Target, a putative pre-16S rRNA nuclease from Verrucomicrobiota: MNYLGIDWGEKRIGLAFADEIGIAMPLQAAVAASKKERMRHIAEMITQRRAQELVVGYPLNMDGSIGFKAKEVDVFIEELEKRFRLPIHRVDERLSSHSVEQGLRGQKKKPTRQSGEIDSRAAALILQDFIEERSIRSGL

Starting binder, a nanobody (VHH) numbered sequentially along its chain: QVQLVESGGGLVRTGGSLRLSCAASGSVSSIYAMKWYRQAPGLQREWIATIYGDGDVRYASSVEGRFTGSRENEETVYLYLNNLEPEDTAVYYCEVTVGSFTKTYWGQGTQVTVSS

Predicted starting complex, target first:
Amino acid sequence: MNYLGIDWGEKRIGLAFADEIGIAMPLQAAVAASKKERMRHIAEMITQRRAQELVVGYPLNMDGSIGFKAKEVDVFIEELEKRFRLPIHRVDERLSSHSVEQGLRGQKKKPTRQSGEIDSRAAALILQDFIEERSIRSGL
Amino acid sequence: QVQLVESGGGLVRTGGSLRLSCAASGSVSSIYAMKWYRQAPGLQREWIATIYGDGDVRYASSVEGRFTGSRENEETVYLYLNNLEPEDTAVYYCEVTVGSFTKTYWGQGTQVTVSS
């Protein structure tokens, strides 16, 4: 199963890929200035990687409630559904994001915001958590 | 495990109204939004509304102004279908996502048929 992992942001969209091996790897983030060009970048990655399912980070508030960011992601998900007609999975970012931020802080490495490297690493962690959780459920 | 039951579908004439309901049961402690979709024969499933826990509702442009979503409680939502037209004929589905791992559950659907 080929998956594309997505960490949506207003200006940068982090991307990751996993195939049947089940190891999520960051891709170049969609950082074009316009929303239309960022969506085109996603379309190109879907085609080039033959993605079959999409995995999108879902930024709930820490108390589990839906805030403004999660509603923006819902708008994005609806656009993905309309355009690509692929299965889309949401992953609760509260449980997946702690390792990205702590790892970057501990290493004192800070990628530039324009590169989207942090965002694509976040997308890879989101995707990896999804794959591992899906594998656990299937083994039951 | 979450179980969803849609109800309230039926046969109505053009211009008519229906109220659909979706009731969730089981492990419902982390339902944060309930969504409505529909699927007409031979077409793909179409998102039509999202009802959030804070009472906010979003609509697809195809139904905005005619359909109204509301939340009765944490487990039950309604979709009021007004000014129905034949193109609204479809099976209407409720969808929820629960838990820290976004498991998605669907109901069996309720048929809405709008006659000319």

All structures here were modeled, so every effect on binding should be read as a prediction and not as a measurement.

## Mutant 1: Tyr52 to His

The binder's Tyr52, in CDR2, was replaced by His. The tyrosine had rested against the target's Ile66 and Lys71 and hydrogen-bonded to its Asp74. Predicted binding under this replacement was severely impaired, and the starting design remained the current lead.

The mutant could not be placed on the target with confidence, so no new contacts could be read. Histidine is smaller and more polar, and may have been unable to cover the nonpolar surface while also reaching the aspartate.

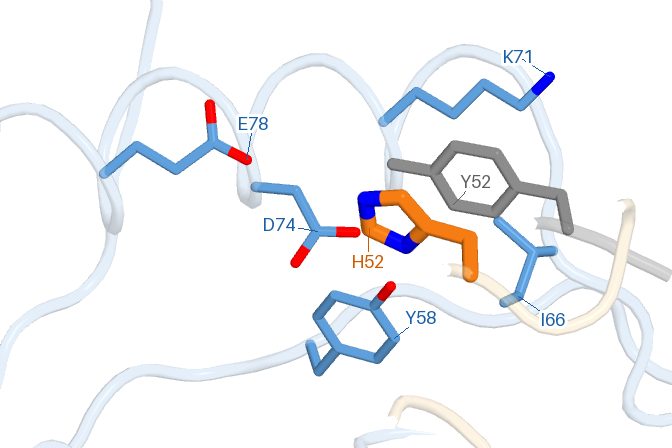
Tyr52 to His, with the old side chain in gray, the new one in orange, and target residues including Ile66, Lys71 and Asp74 in blue. Throughout, dashed lines are the polar contacts of just the one model drawn; some don't hold up in repeat predictions, and the text doesn't count them.

## Mutant 2: Arg58 to Lys

Arg58, also in the binder's CDR2, became Lys. It had lain against Val75 and formed a salt bridge with Glu78, both on a target helix. This replacement was predicted to impair binding greatly, and it was dropped.

Again no reliable complex emerged. Lysine kept the positive charge, which suggested that the site also depended on arginine's longer reach and its flat guanidinium group, able to offer a carboxylate two hydrogen bonds.

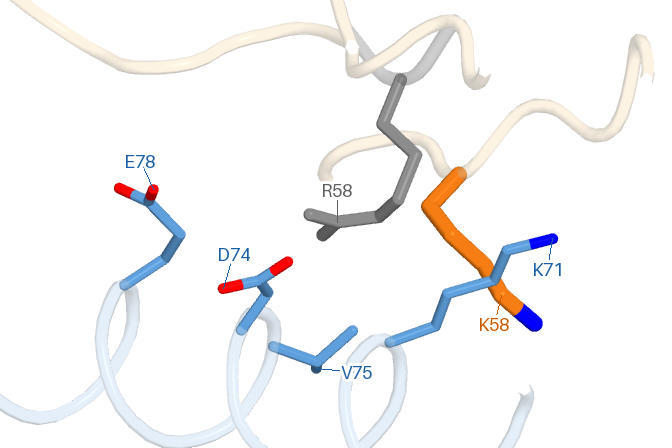
Arg58 to Lys beside the target's Lys71, Asp74, Val75 and Glu78.

## Mutant 3: Phe101 to Pro

In the binder's CDR3, Phe101 only grazed the target's Glu133 and was replaced by Pro. The change seemed to do little to predicted binding, and the current lead stood.

Proline settled against Glu133, while the binder's neighboring Thr102 lost its hydrogen bond to the backbone of the target's Arg90. The gain and the loss may have roughly canceled.

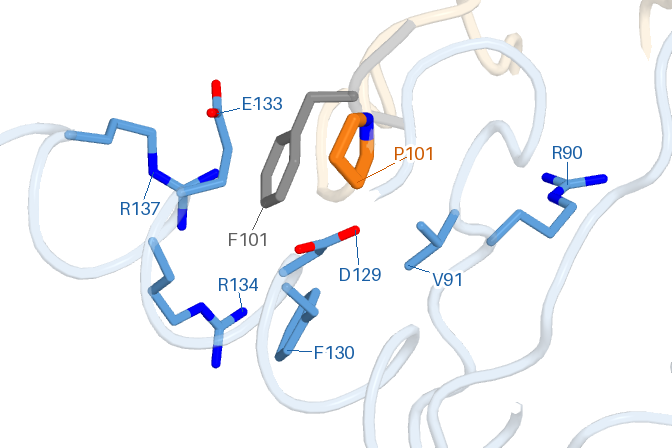
Phe101 to Pro near the target's Arg90, Glu133 and Arg137.

## Mutant 4: Thr97 to Ser, Phe101 to Gln, Thr102 to Ser

These replacements all fell in CDR3. The binder's Thr97 had hydrogen-bonded to the target's Arg90, Thr102 had bonded to that residue's backbone, and Phe101 had brushed Glu133. After the replacements, the predicted affinity was about the same, and none was kept.

Ser97 preserved its hydrogen bond. Gln101 made only glancing contact with Arg90 and Glu133, and Ser102 merely skimmed Arg90. The backbone bond from position 102 had now vanished in two mutants without evident cost, so it probably contributed little.

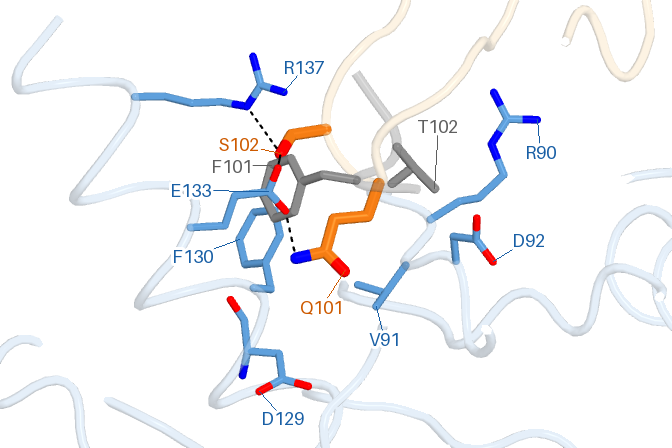
Thr102 to Ser and Phe101 to Gln near the target's Arg90, Val91, Asp92 and Glu133.

## Mutant 5: Ser100 to Arg, Thr102 to Leu, Lys103 to Asp

In the binder's CDR3, Ser100 had lightly touched the target's Asp92 and Leu95, and Thr102 had bonded to the backbone of Arg90. Lys103 had pressed against the target's Arg137, putting two positive charges together. The combined replacements greatly boosted predicted affinity, and this mutant became the current lead.

Leu102 nestled against the target's strand residues Tyr58, Arg90, Val91 and Asp92, and Asp103 formed a salt bridge with Arg137. Arg100 just reached Glu133, while the binder's Glu95 lost its salt bridge to Arg90. Added nonpolar packing and the conversion of a repulsion into an attraction were both plausible causes, but the credit could not be divided among replacements made together.

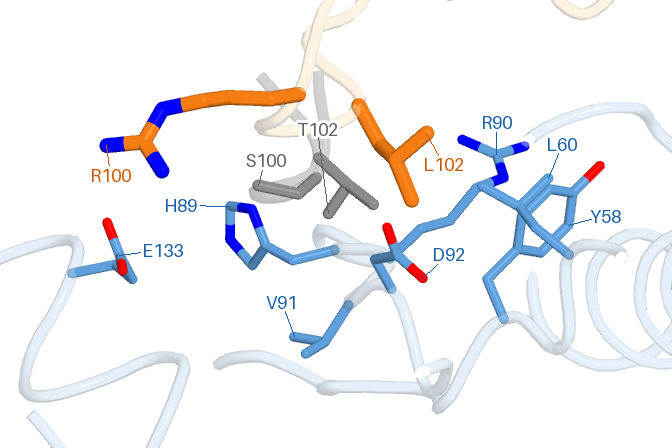
Thr102 to Leu and Ser100 to Arg near the target's Tyr58, Arg90, Val91, Asp92 and Glu133.

## Mutant 6: Tyr52 to His, Asp56 to Gly, Thr104 to Arg

The binder's Tyr52 had contacted the target's Ile66, Lys71 and Asp74. Asp56, in CDR2, had formed a salt bridge with Lys71, and Thr104, in CDR3, had made marginal contact with Arg90. The predicted effect of replacing all three was strongly unfavorable, so the current lead was retained.

The model found no dependable binding arrangement. His52 alone had been very damaging in the starting design and could have accounted for this result, leaving the effects of Gly56 and Arg104 unresolved.

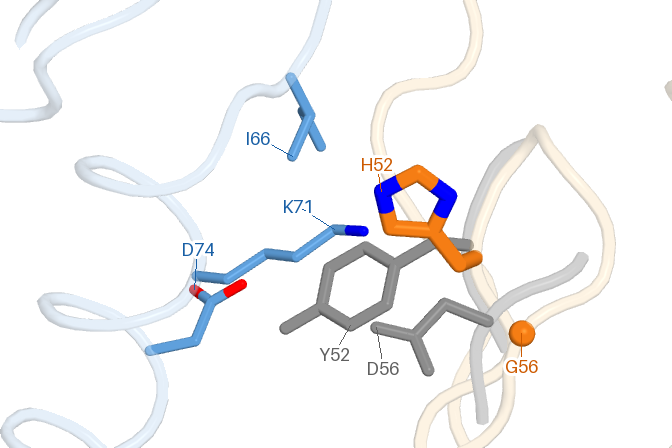
Tyr52 to His and Asp56 to Gly, with the mutant overlaid on the earlier design's pose beside the target's Ile66, Lys71 and Asp74.

## Mutant 7: Arg58 to Tyr

The binder's Arg58, which touched the target's Val75 and paired with Glu78, was replaced by Tyr. Modeled binding under this replacement was much weaker, and the arginine stayed.

The tyrosine leaned on the target's Lys71 instead, giving up both earlier contacts. A neutral ring could not supply the salt bridge, and its new packing apparently did not compensate.

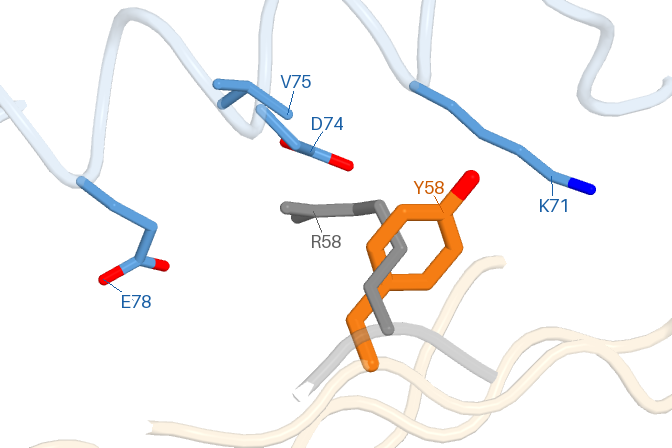
Arg58 to Tyr beside the target's Lys71, Val75 and Glu78.

## Mutant 8: Tyr32 to Leu

Tyr32, in the binder's CDR1, lay against the target's loop residues Leu60 and Ile66 in the current lead and was replaced by Leu. This was predicted to improve binding, and the mutant became the current lead.

Leucine kept only the Ile66 contact, while the binder's Thr97 gained packing and a hydrogen bond with the target's Arg90. The contacts at position 32 did not themselves explain the gain. A smaller aliphatic side chain may have let the binder sit better overall.

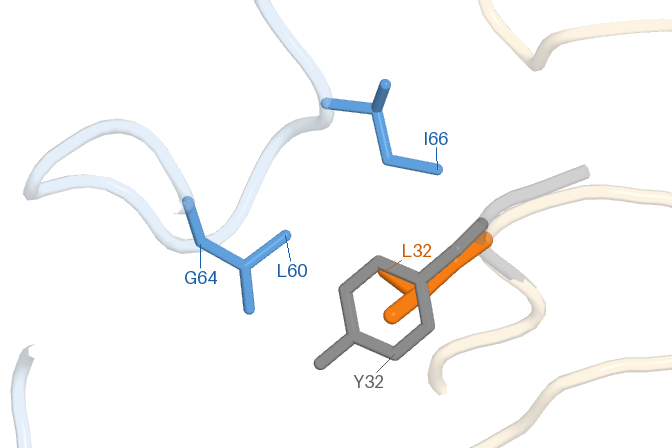
Tyr32 to Leu beside the target's Leu60, Gly64 and Ile66.

## Mutant 9: Leu32 to Phe, Arg58 to Ser, Arg100 to Ser

The binder's Leu32 had touched the target's Ile66, and Arg58 had engaged Val75 and Glu78. Arg100, in this lead, had only skimmed Asp92 and Leu95. Together the changes seemed to hurt predicted binding badly, and they were discarded.

No trustworthy complex was obtained. Losing Arg58 was the likeliest cause, given the earlier mutants at that position, though Phe32 and Ser100 could not be judged separately.

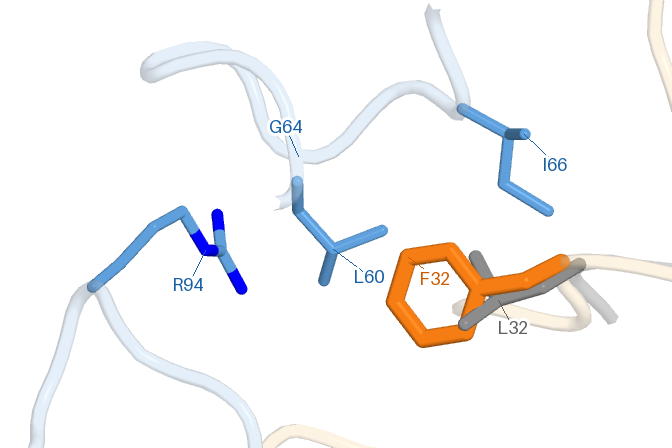
Leu32 to Phe near the target's Leu60, Gly64, Ile66 and Arg94.

## Mutant 10: Arg58 to Ser

Here the binder's Arg58, partner of the target's Val75 and Glu78, became Ser with no other replacement. Afterward the computed affinity was far lower, and the current lead was unchanged.

Serine made no lasting contact with the target, presumably being too short to reach the helix. This replacement alone was therefore enough to account for a large loss like that of mutant 9.

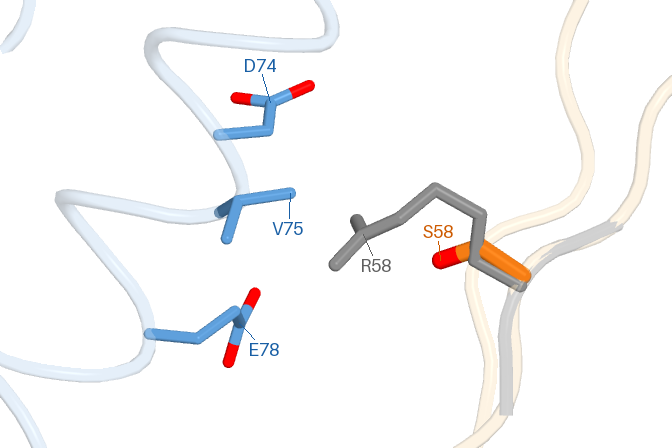
Arg58 to Ser opposite the target's Asp74, Val75 and Glu78.

## Mutant 11: Arg58 to Tyr

The binder's Arg58, still on the target's Val75 and Glu78, was again replaced by Tyr, now in the lead carrying Leu32. The replacement severely compromised predicted affinity and was not carried forward.

This time the ring lay against both Lys71 and Val75. The binder's Lys35 picked up a salt bridge with Glu78, while its Thr97 lost packing on Arg90. Since a bridge from elsewhere did not rescue the mutant, the geometry of the arginine pairing likely mattered as well as its charge.

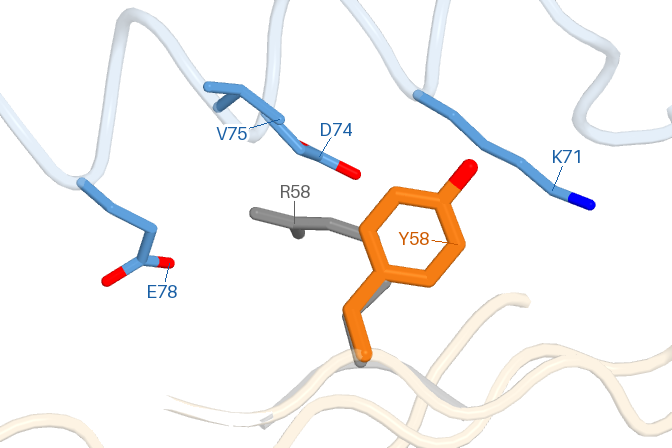
Arg58 to Tyr alongside the target's Lys71, Asp74, Val75 and Glu78.

## Mutant 12: Leu32 to Glu, Asp54 to Pro, Asp103 to Asn

The binder's Leu32 had rested on the target's Ile66. Asp54, in CDR2, had formed a salt bridge with Lys71, and Asp103 had formed one with Arg137. The computed effect on binding was heavily unfavorable, and the current lead stood.

Glu32 touched Ser65 and Ile66, Pro54 held no stable contact, and Asn103 scarcely met Arg137. Elsewhere, the binder's Glu95 regained its bridge to Arg90, its Arg100 bonded to the backbone of Leu95, and its Phe101 packed against Val91. These gains were evidently insufficient. Removing two salt bridges and placing a charge beside nonpolar Ile66 could each have contributed.

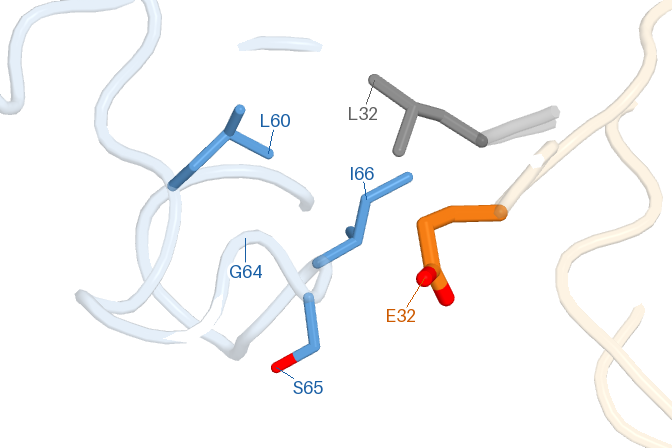
Leu32 to Glu beside the target's Leu60, Gly64, Ser65 and Ile66.

## Mutant 13: Thr97 to Ile

Thr97, in the binder's CDR3, both hydrogen-bonded to and lay against the target's Arg90, and was replaced by Ile. Predicted binding under this replacement was improved, making the mutant the current lead.

Isoleucine gave up the hydrogen bond but kept the packing. Arginine has a nonpolar stem, and covering it with a larger branched side chain may have been worth more than a polar bond that competed with water.

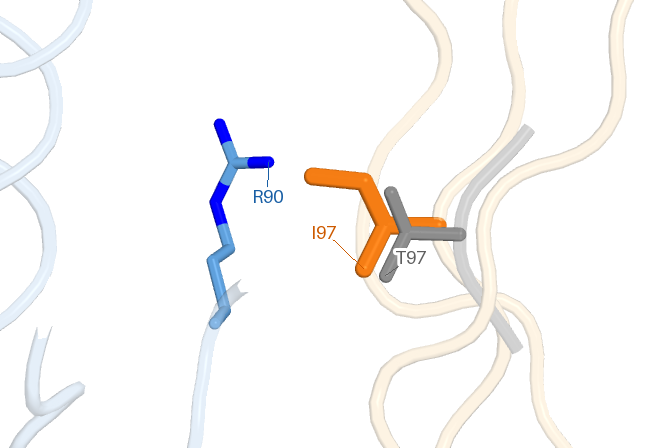
Thr97 to Ile beside the target's Arg90.

## Mutant 14: Tyr52 to Ser

The binder's Tyr52, packed against the target's Ile66 and Lys71 and bonded to Asp74, became Ser. This was predicted to weaken binding drastically, and the tyrosine was kept.

The mutant had no well-defined position on the target. Serine retained a hydroxyl but lacked the ring that had likely both supplied the packing and carried that hydroxyl out to Asp74.

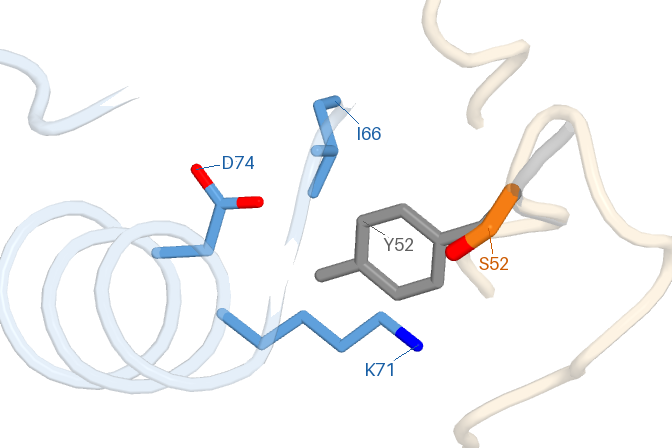
Tyr52 to Ser, with the mutant overlaid on the earlier design's pose near the target's Ile66, Lys71 and Asp74.

## Mutant 15: Tyr52 to Glu

The same binder tyrosine, spanning the target's Ile66, Lys71 and Asp74, was next replaced by Glu. The change seemed to do great harm to predicted binding and was set aside.

The modeled complex was too uncertain to interpret. Glutamate might in principle have paired with Lys71, but it removed the ring and would have brought a negative charge toward Asp74.

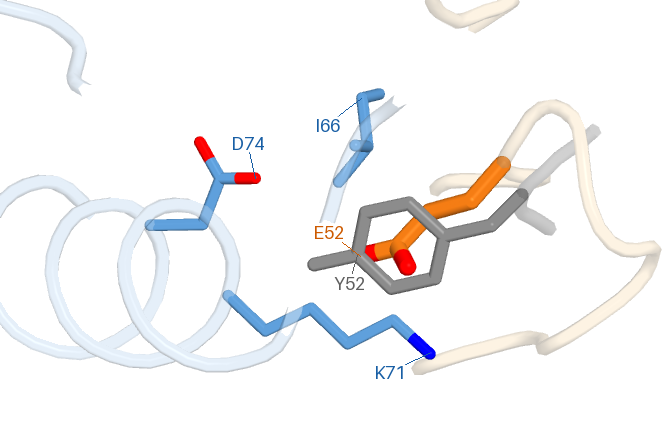
Tyr52 to Glu near the target's Ile66, Lys71 and Asp74.

## Mutant 16: Tyr52 to Trp

Trp took the place of the binder's Tyr52 and its contacts with the target's Ile66, Lys71 and Asp74. After this replacement, the expected affinity was much lower, and the current lead remained.

Tryptophan reproduced the packing and the hydrogen bond. The binder's Thr50 gained a hydrogen bond to Glu78, while its framework Tyr37 lost packing on Glu81. These contacts did not explain so large a drop, though the bulkier ring may have shifted the binder slightly.

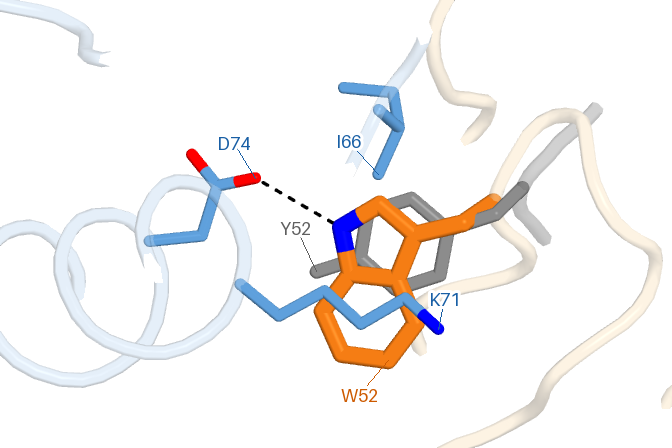
Tyr52 to Trp beside the target's Ile66, Lys71 and Asp74.

## Mutant 17: Leu102 to Lys

The binder's Leu102, which sat against the target's Tyr58, Arg90, Val91 and Asp92, became Lys. The replacement sharply reduced predicted affinity and was not kept.

Lysine held no persistent contact, although the binder's Arg100 and Phe101 now lay against Asp92 and Val91, respectively. Burying a charge in this patch, next to Arg90, was probably costly. The result supported a real role for leucine's packing, without isolating its share of the gain in mutant 5.

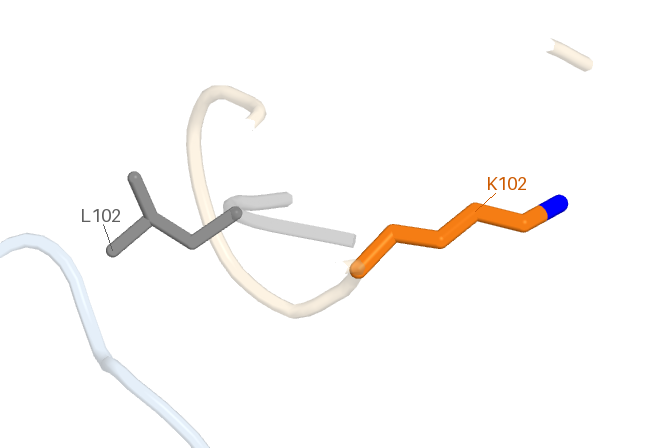
Leu102 to Lys, with the old binder overlaid on the new pose and no target residue close enough to be drawn.

## What the predictions favored

The best design overall was mutant 13, which carried Tyr32 to Leu, Thr97 to Ile, Ser100 to Arg, Thr102 to Leu and Lys103 to Asp. Its interface was modeled confidently, and it was predicted to bind far better than the starting design.

Its sequence: QVQLVESGGGLVRTGGSLRLSCAASGSVSSILAMKWYRQAPGLQREWIATIYGDGDVRYASSVEGRFTGSRENEETVYLYLNNLEPEDTAVYYCEVIVGRFLDTYWGQGTQVTVSS

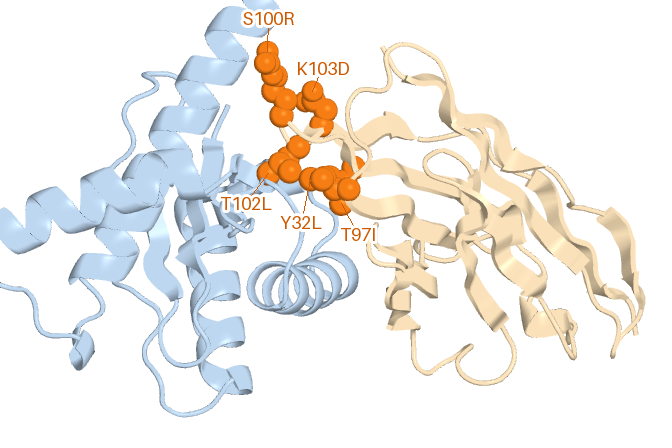
The whole final complex, with the target in pale blue, the binder in pale orange and the side chains that differ from the start as orange spheres.

The predictions favored keeping two CDR2 residues exactly: Tyr52 against the target's Ile66, Lys71 and Asp74, and Arg58 paired with Glu78. The binder's Asp54 and Asp56 bridged to Lys71, and its framework Tyr37, Gln44 and Trp47 lay along Glu78, Glu81 and Arg85, though none of these was tested alone.

Elsewhere they favored branched nonpolar side chains on the binder: Leu32 on Ile66, Ile97 on Arg90, and Leu102 on the patch around the target's Tyr58 and Val91. An acid at binder position 103 appeared to suit Arg137, although it was only ever changed alongside other residues, and position 101 seemed tolerant. They argued against lysine at 102, probably against a positive charge facing Arg137, and against every tested substitute for Tyr52 or Arg58, even those as conservative as Trp and Lys, respectively.